# Side-chain edits at a nanobody interface with a Synechococcus hydroxylase

The surface covered by the binder combined strands and loops, with exposed hydrophobic side chains flanked by acidic ones. It belonged to the Fe2OG dioxygenase domain of the PKHD-type hydroxylase Syncc9605_1577 from Synechococcus sp., and the binder was a 120-residue nanobody (VHH). All structures and effects on binding were computed, so they are plausible estimates rather than measurements.

Target sequence: KVHSLLVSRSSAGESYGWHVDNPFSRNGRRDLSFTCFLSDEDSYEGGSLMIQTGGEDTKEFRLPPGQVVLYPSSTLHCVTPVLSGDRYVCVGWIES

Starting binder sequence: QLQLVESGGGLVQAGGSLRLSCTASGRPFRMGWFRQGPGKEREFVARIKWSDGSTYYADSVKGRFTISRDNAKNTLYLQMNSLKSEDTAVYYCAAIELPPGPGGKPSASWGKGTRVTVSS

Folding the sequences together gives this model.
């Protein structure tokens, strides 16, 4: 069950520090989180989704429009600063 | 927050070459070059990921500009060849820090810029 969809815009200077998503919402459990990239890669700089995969390892995602990253909601993640342009993504959660 | 100091700007004839440098006060996660021409918005030029050296260029500079780094000196370079009048701009160095682990906050830093003027 997909729920709590949100289109988010980040502009120059904006970022989001390391965090995990809340495991519960009024719309249901957040078992998985996803980010669907909406902006063309060439329309902004920075704004990478960073996901901690284990220990000190992190993986960087900055994908073409229409591509989706799916990860457990308990996963540490952050968004690096947008250096230029506008980053649009659609975020949401899945109750599995 | 990193301190970034650019150098190497100046006046050069069209078709000429120039090499810019940017020294960071610490280790970056990613660095890049941006530029702002007269009456224009700041635009991306090139970036490099510090860990593996992978590079990416704006279409307008591909084949003419080369970004590189010296990890030991925390220094970023931009080799600009076959310069055109439209390359006239203030060139800015930018860096992203990604402190390790939870509680760390990603941050961005900008240099003050170095002016490049390409004469016809």
């Amino acid at each position: 069950k997909v729920h709590s969809l949100l289109v988010s815009r980040s502009s120059a200077g904006e970022s989001y520090g390391w965090h995990v998503d809340n495991p519960f919402s009024r719309n249901g459990r957040r078992d998985l989180s996803f980010t669907c990239f909406l902006s063309d890669e060439d329309s902004y700089e920075g704004g990478s989704l960073m996901i901690q995969t284990g220990g000190e390892d992190t993986k960087e995602f900055r994908l073409p429009p229409g591509q989706v990253v799916l990860y457990p909601s308990s996963t540490l993640h952050c968004v690096t600063p947008v250096l230029s342009g506008d980053r649009y993504v659609c975020v949401g959660w899945i109750e599995s | 927050q990193l301190q970034l100091v650019e150098s190497g700007g100046g006046l050069v004839q069209a078709g000429g070459s120039l090499r810019l440098s940017c020294t960071a006060s610490g280790r970056p996660f990613r660095m890049g070059w941006f530029r702002q021409g007269p009456g224009k918005e700041r635009e991306f030029v090139a970036r490099i990921k510090w860990s593996d050296g992978s590079t990416y260029y704006a279409d307008s500079v591909k084949g003419r500009f080369t970004i590189s780094r010296d990890n030991a000196k925390n220094t970023l370079y931009l080799q600009m060849n076959s310069l055109k009048s439209e390359d006239t701009a203030v060139y800015y160095c930018a860096a992203i820090e990604l402190p390790p682990g939870p509680g760390g906050k990603p941050s961005a830093s900008w240099g003050k810029g170095t002016r490049v003027t390409v004469s016809s």

Numbering runs sequentially along each chain, without an antibody scheme. Every edit was made to the binder, each trial starting from the best design so far, called the working design.

## 1. I to L at position 96

At the base of the binder's CDR3 loop, I96 rested against target T80 and L83. As long as the edit to L was included, the binder was predicted to underperform the working design. L96 kept target L83 but exchanged T80 for P81. Because the two side chains are equal in size, the branching of isoleucine probably fitted this spot better. I96 was retained.

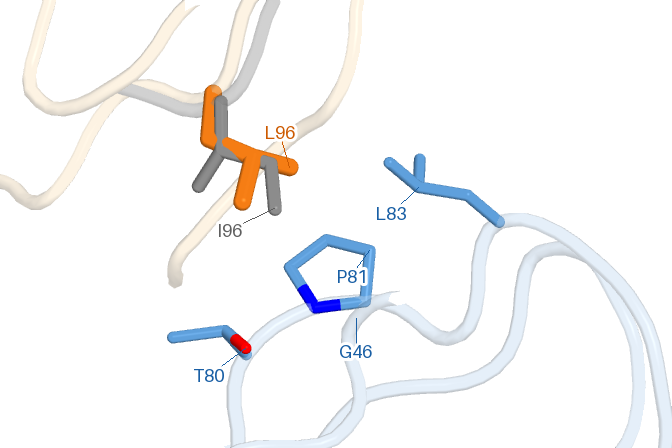
I to L at position 96, with the old side chain in gray, the new one in orange and target G46, T80, P81 and L83 in blue. Each close-up shows one of several predicted models, with close polar atoms joined by dashes; the text follows the consensus of the predictions, so the two can differ.

## 2. Y to E at position 56 and G to P at position 104

Binder Y56, at the end of CDR2, hydrogen-bonded to target D42, while G104 in CDR3 grazed target W18. The variant brought neither a clear gain nor a clear loss in predicted binding and was set aside. E56 found no stable partner, and P104 still only grazed W18. Unless the edits offset each other, the bond to D42 apparently mattered little.

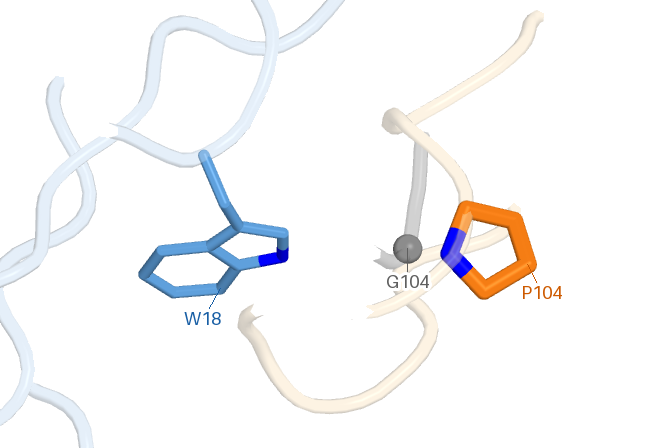
G to P at position 104, beside target W18.

## 3. R to E at position 47 and I to Q at position 96

Binder R47, at the start of CDR2, formed a salt bridge with target E45 despite lying near the like-charged target R62, and I96 contacted target T80 and L83. Were these edits adopted, the target was expected to be held far more weakly, so both were dropped. No reliable binding arrangement emerged. Facing E45 with another acid and placing an amide against L83 could each have been costly, but their effects could not be separated.

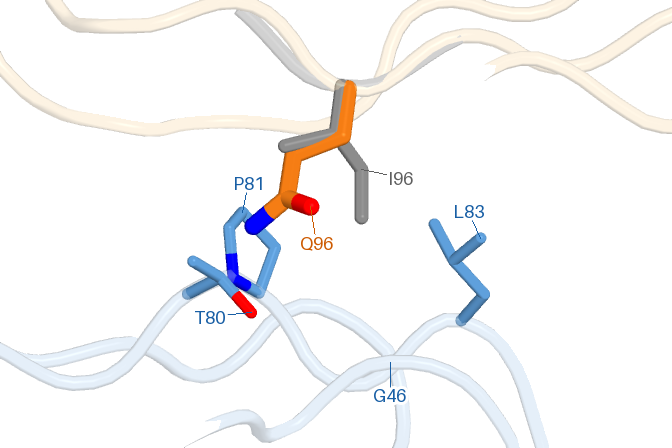
I to Q at position 96, with the variant superimposed on the earlier design's pose near target G46, T80, P81 and L83.

## 4. R to S at position 30 and A to I at position 108

Binder R30 in CDR1 made a salt bridge with target E60, and A108, late in CDR3, lay against target P81. Predicted binding after these edits was sharply reduced, and neither was kept. The binder could no longer be placed with confidence. Serine cannot replace a long, charged side chain, and isoleucine may have crowded P81; either could have caused the decline.

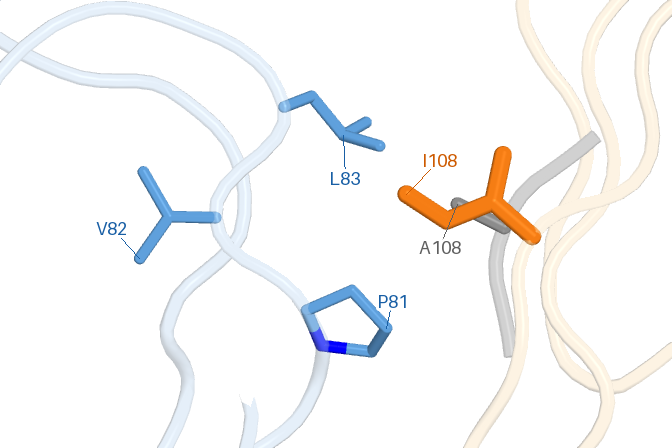
A to I at position 108, with target P81, V82 and L83.

## 5. F to L at position 29 and L to I at position 98

Binder F29 in CDR1 and L98 in CDR3 both leaned on target M50, and L98 also reached target W18. The edits left the modelled hold on the target about as it was and were not carried forward. L29 and I98 kept the same partners, suggesting some tolerance of hydrophobic shape. Elsewhere, binder P102 lost target L76, while the G104 backbone bonded to target W18, and binder R47 and Y56 settled against target E45 and D42, respectively.

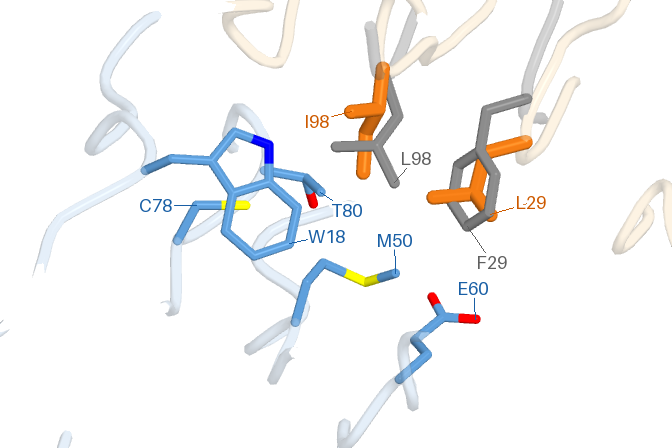
F to L at position 29 and L to I at position 98, among target W18, M50, E60, C78 and T80.

## 6. P to Q at position 106

Binder P106 in CDR3 nestled against target C78, T80 and P81. The edit left the nanobody a weaker binder in the prediction, and proline stayed. Q106 retained P81 and hydrogen-bonded to the backbone of target Y16 and V79. Those bonds presumably did not repay the lost packing and rigidity of the ring, since polar groups must shed water to pair.

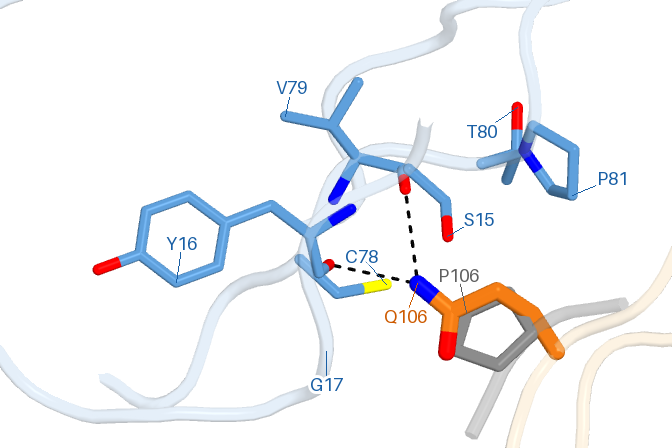
P to Q at position 106, with target S15 to G17 and C78 to P81.

## 7. P to E at position 102

Binder P102, midway along CDR3, touched target L76. With the edit to E included, the binder was expected to track the working design closely. E102 still lay against L76, perhaps through its nonpolar stem, and the backbones of binder G103 and target W18 became hydrogen-bonded. The ring thus seemed dispensable here, but without a gain the edit was not kept.

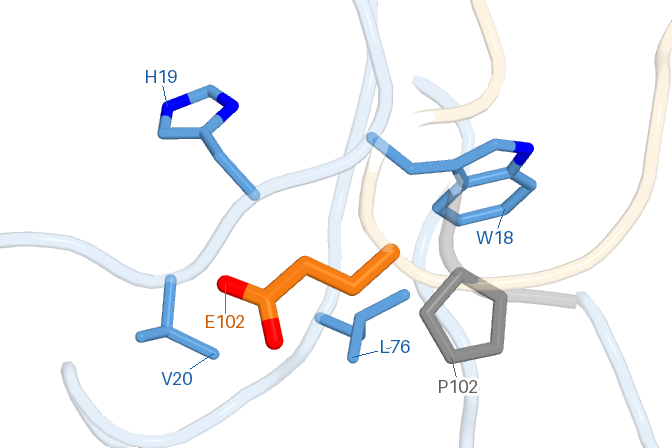
P to E at position 102, near target W18, H19, V20 and L76.

## 8. Y to R at position 56

This edit replaced the binder tyrosine that hydrogen-bonded to target D42. The variant showed no appreciable gain or loss in computed binding, and Y56 remained. R56 formed salt bridges with target D42 and E45 and approached target R62, while binder R47 lost both its bridge to E45 and its proximity to R62. One arginine appeared simply to have taken over from another.

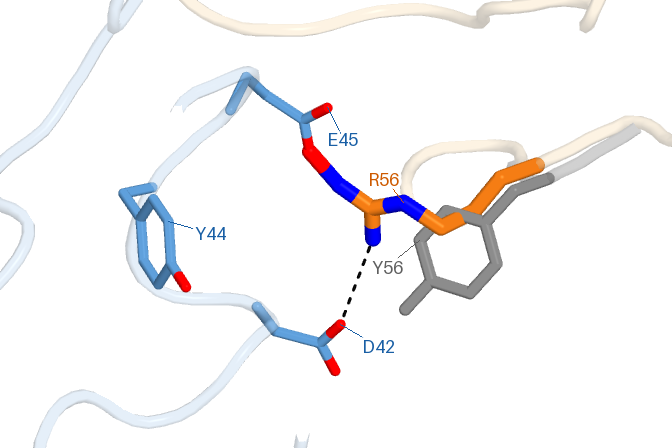
Y to R at position 56, with target D42, Y44 and E45.

## 9. F to Y at position 29 and G to L at position 104

Binder F29 lay on target M50, and G104 made only glancing contact with target W18. Were both edits adopted, the target was predicted to be held more tightly, and the variant became the working design. Y29 kept M50 while also resting against target E60 and hydrogen-bonding to it, and the backbone of L104 bonded to that of W18. Tyrosine plausibly added a polar contact without sacrificing aromatic packing, although neither edit was tested alone.

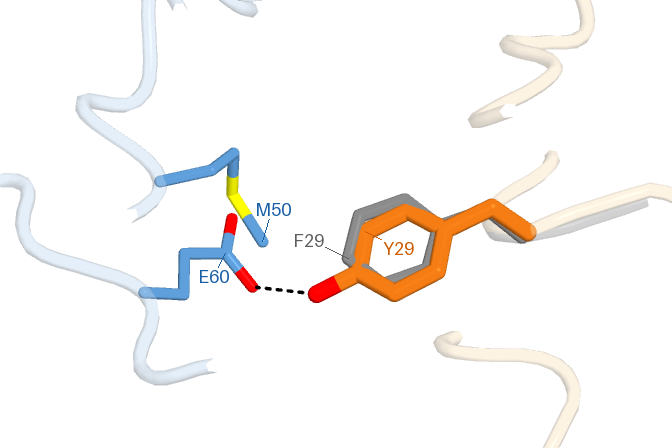
F to Y at position 29, beside target M50 and E60.

## 10. R to Y at position 47 and P to A at position 106

Binder R47 paired with target E45, and P106 sat against target C78 and T80. Computed binding after these edits was greatly reduced, and both were discarded. The variant had no dependable placement from which to read contacts. Loss of the positive charge, of the proline ring, or of both may have been responsible.

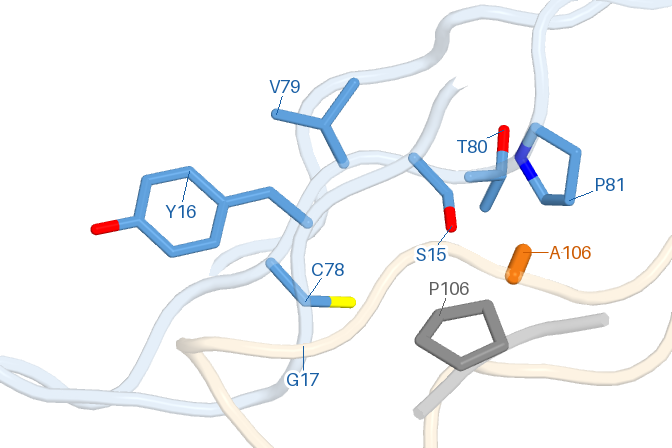
P to A at position 106, with the variant overlaid on the earlier design's pose near target S15 to G17 and C78 to P81.

## 11. P to V at position 100

Binder P100 in CDR3 scarcely reached target W18. The edit left the predicted hold on the target tighter than that of the working design and was carried forward. V100 packed against target W18 and T58. As the only edit, it accounted for the gain, probably because its branched hydrophobic side chain covered surface that proline had left exposed.

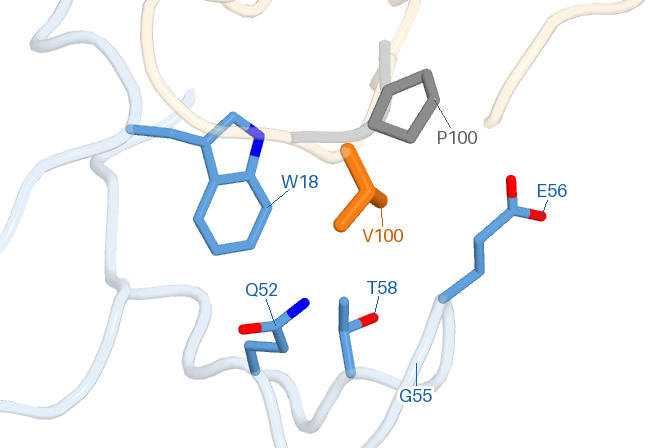
P to V at position 100, among target W18, Q52, G55, E56 and T58.

## 12. Y to K at position 29 and G to A at position 101

Binder Y29 lay against target E60 and hydrogen-bonded to it, while G101 in CDR3 skimmed target W18 and L76. The edits left the nanobody a much weaker predicted binder and were rejected. K29 made no salt bridge with E60 and merely brushed target T58, while A101 kept the faint contacts of glycine. Losing the tyrosine contacts was the more visible explanation, but alanine may also have strained the loop.

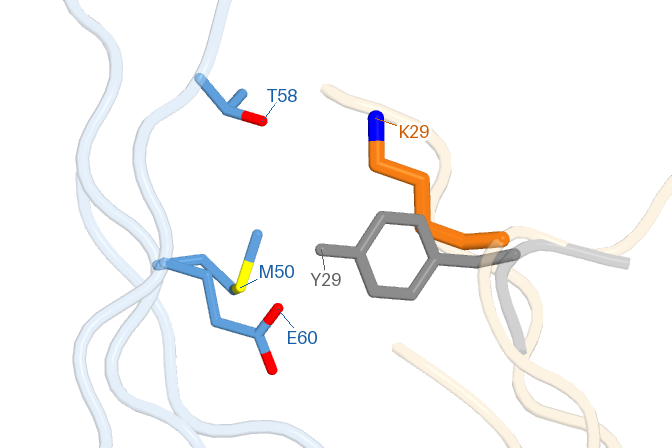
Y to K at position 29, with target M50, T58 and E60.

## 13. P to W at position 102 and L to A at position 104

Binder P102 contacted target L76, and L104 shared a backbone hydrogen bond with target W18. As long as these edits were included, the binder was expected to fall short of the working design, so neither was retained. W102 spread over target H19, V20 and L76, and A104 preserved the backbone bond. However, binder V100 lost its packing on target W18, as did P106 on target P81. The bulky indole may have won its contacts by displacing the rest of the loop, though a cost from alanine could not be excluded.

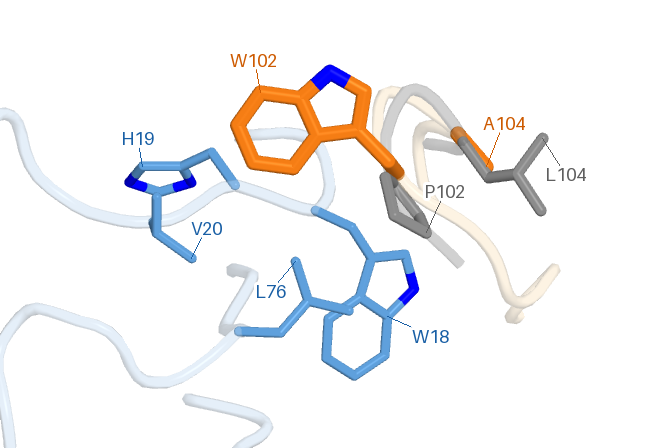
P to W at position 102 and L to A at position 104, near target W18, H19, V20 and L76.

## 14. P to S at position 99 and L to R at position 104

Binder P99 and L104 both hydrogen-bonded to target W18 through their backbones. The variant was predicted to bind better and was kept as the working design. S99 and R104 preserved those bonds, and binder L98 traded its packing on W18 for a backbone hydrogen bond to it. Neither new side chain made a contact that explained the gain; a subtle resettling of the loop was one possibility.

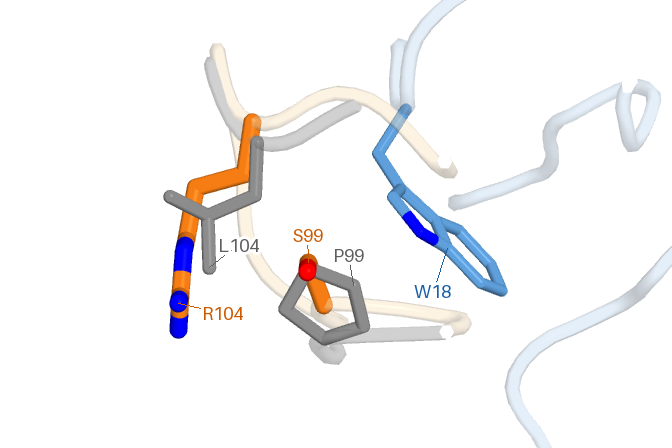
P to S at position 99 and L to R at position 104, around target W18.

## 15. P to Q at position 106

The edit of trial 6 recurred in the altered CDR3, where binder P106 lay against target C78, T80 and P81. Were it adopted, the target was expected to be held far more weakly, and it was again declined. Q106 only brushed target S15 to W18, V79 and P81, and binder L98, G103 and R104 lost their backbone bonds to W18. A salt bridge from binder K49 to target E60 and packing of L98 on W18 and V100 on target Q52 did not compensate. Proline probably braced the loop as well as filling its own site.

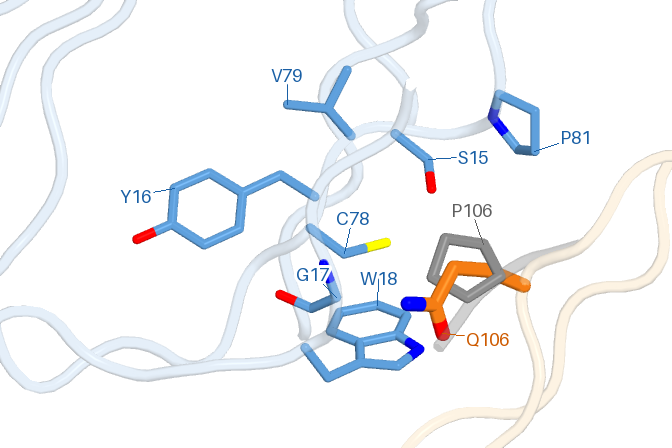
P to Q at position 106, with target S15 to W18, C78, V79 and P81.

## 16. G to L at position 101

Binder G101 lay at the fringe of target W18 and L76. Modelled binding after the edit was reduced, and glycine was retained. L101 hardly touched W18, and binder L98 lost its backbone bond to that residue, although V100 gained contact with target Q52, E56 and T58. Together with trial 12, this suggested that the loop needed a conformation most accessible to glycine.

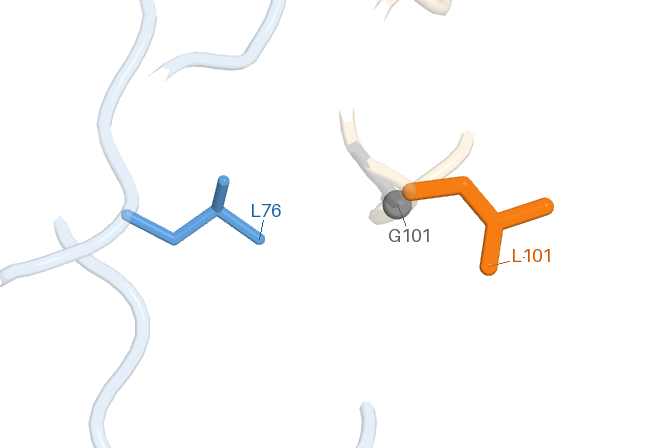
G to L at position 101, beside target L76.

## The resulting design and what the predictions favored

The best design came from trial 14 and was predicted to bind far better than the start, with a confidently modelled interface. It carried F to Y at position 29, P to S at position 99, P to V at position 100 and G to R at position 104, the last by way of L.

Final binder sequence: QLQLVESGGGLVQAGGSLRLSCTASGRPYRMGWFRQGPGKEREFVARIKWSDGSTYYADSVKGRFTISRDNAKNTLYLQMNSLKSEDTAVYYCAAIELSVGPGRKPSASWGKGTRVTVSS

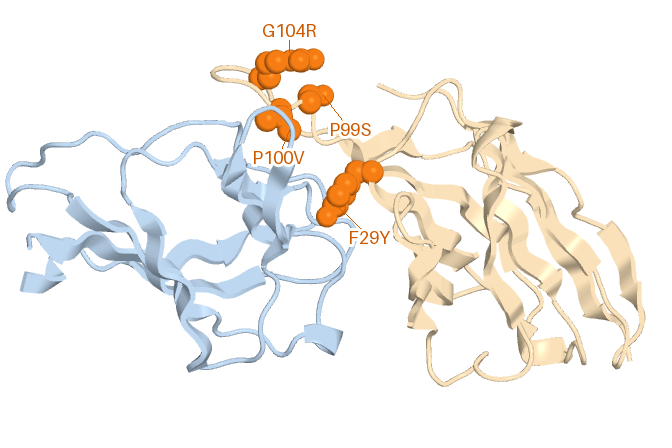
The final complex, with the target in pale blue, the binder in pale orange and side chains that differ from the start as orange spheres.

The predictions favored a CDR3 whose backbone bonded to target W18 through binder positions 98, 99, 103 and 104, with compact nonpolar side chains nearby. Binder V100 lay on target W18, L98 on M50, P102 on L76, I96 on T80 and L83, and P106 on C78, T80 and P81. Binder A108 also met target P81, and the untested framework aromatics F34, F44 and W110 covered target E45 and L83 between them. Toward the acidic residues, the favored design offered Y29, spanning target M50 and E60, and positive charges at binder positions 30 and 47, opposite target E60 and E45. Binder positions 56 and 104 appeared comparatively tolerant.

The predictions disfavored glutamine at binder position 106 and leucine at 96 or 101. Less certainly, because those edits came in pairs, they also argued against removing R30 or R47, and against lysine at 29, glutamine at 96 and bulk at 102 or 108. Overall, they favored new contacts that left the existing fit of CDR3 largely intact.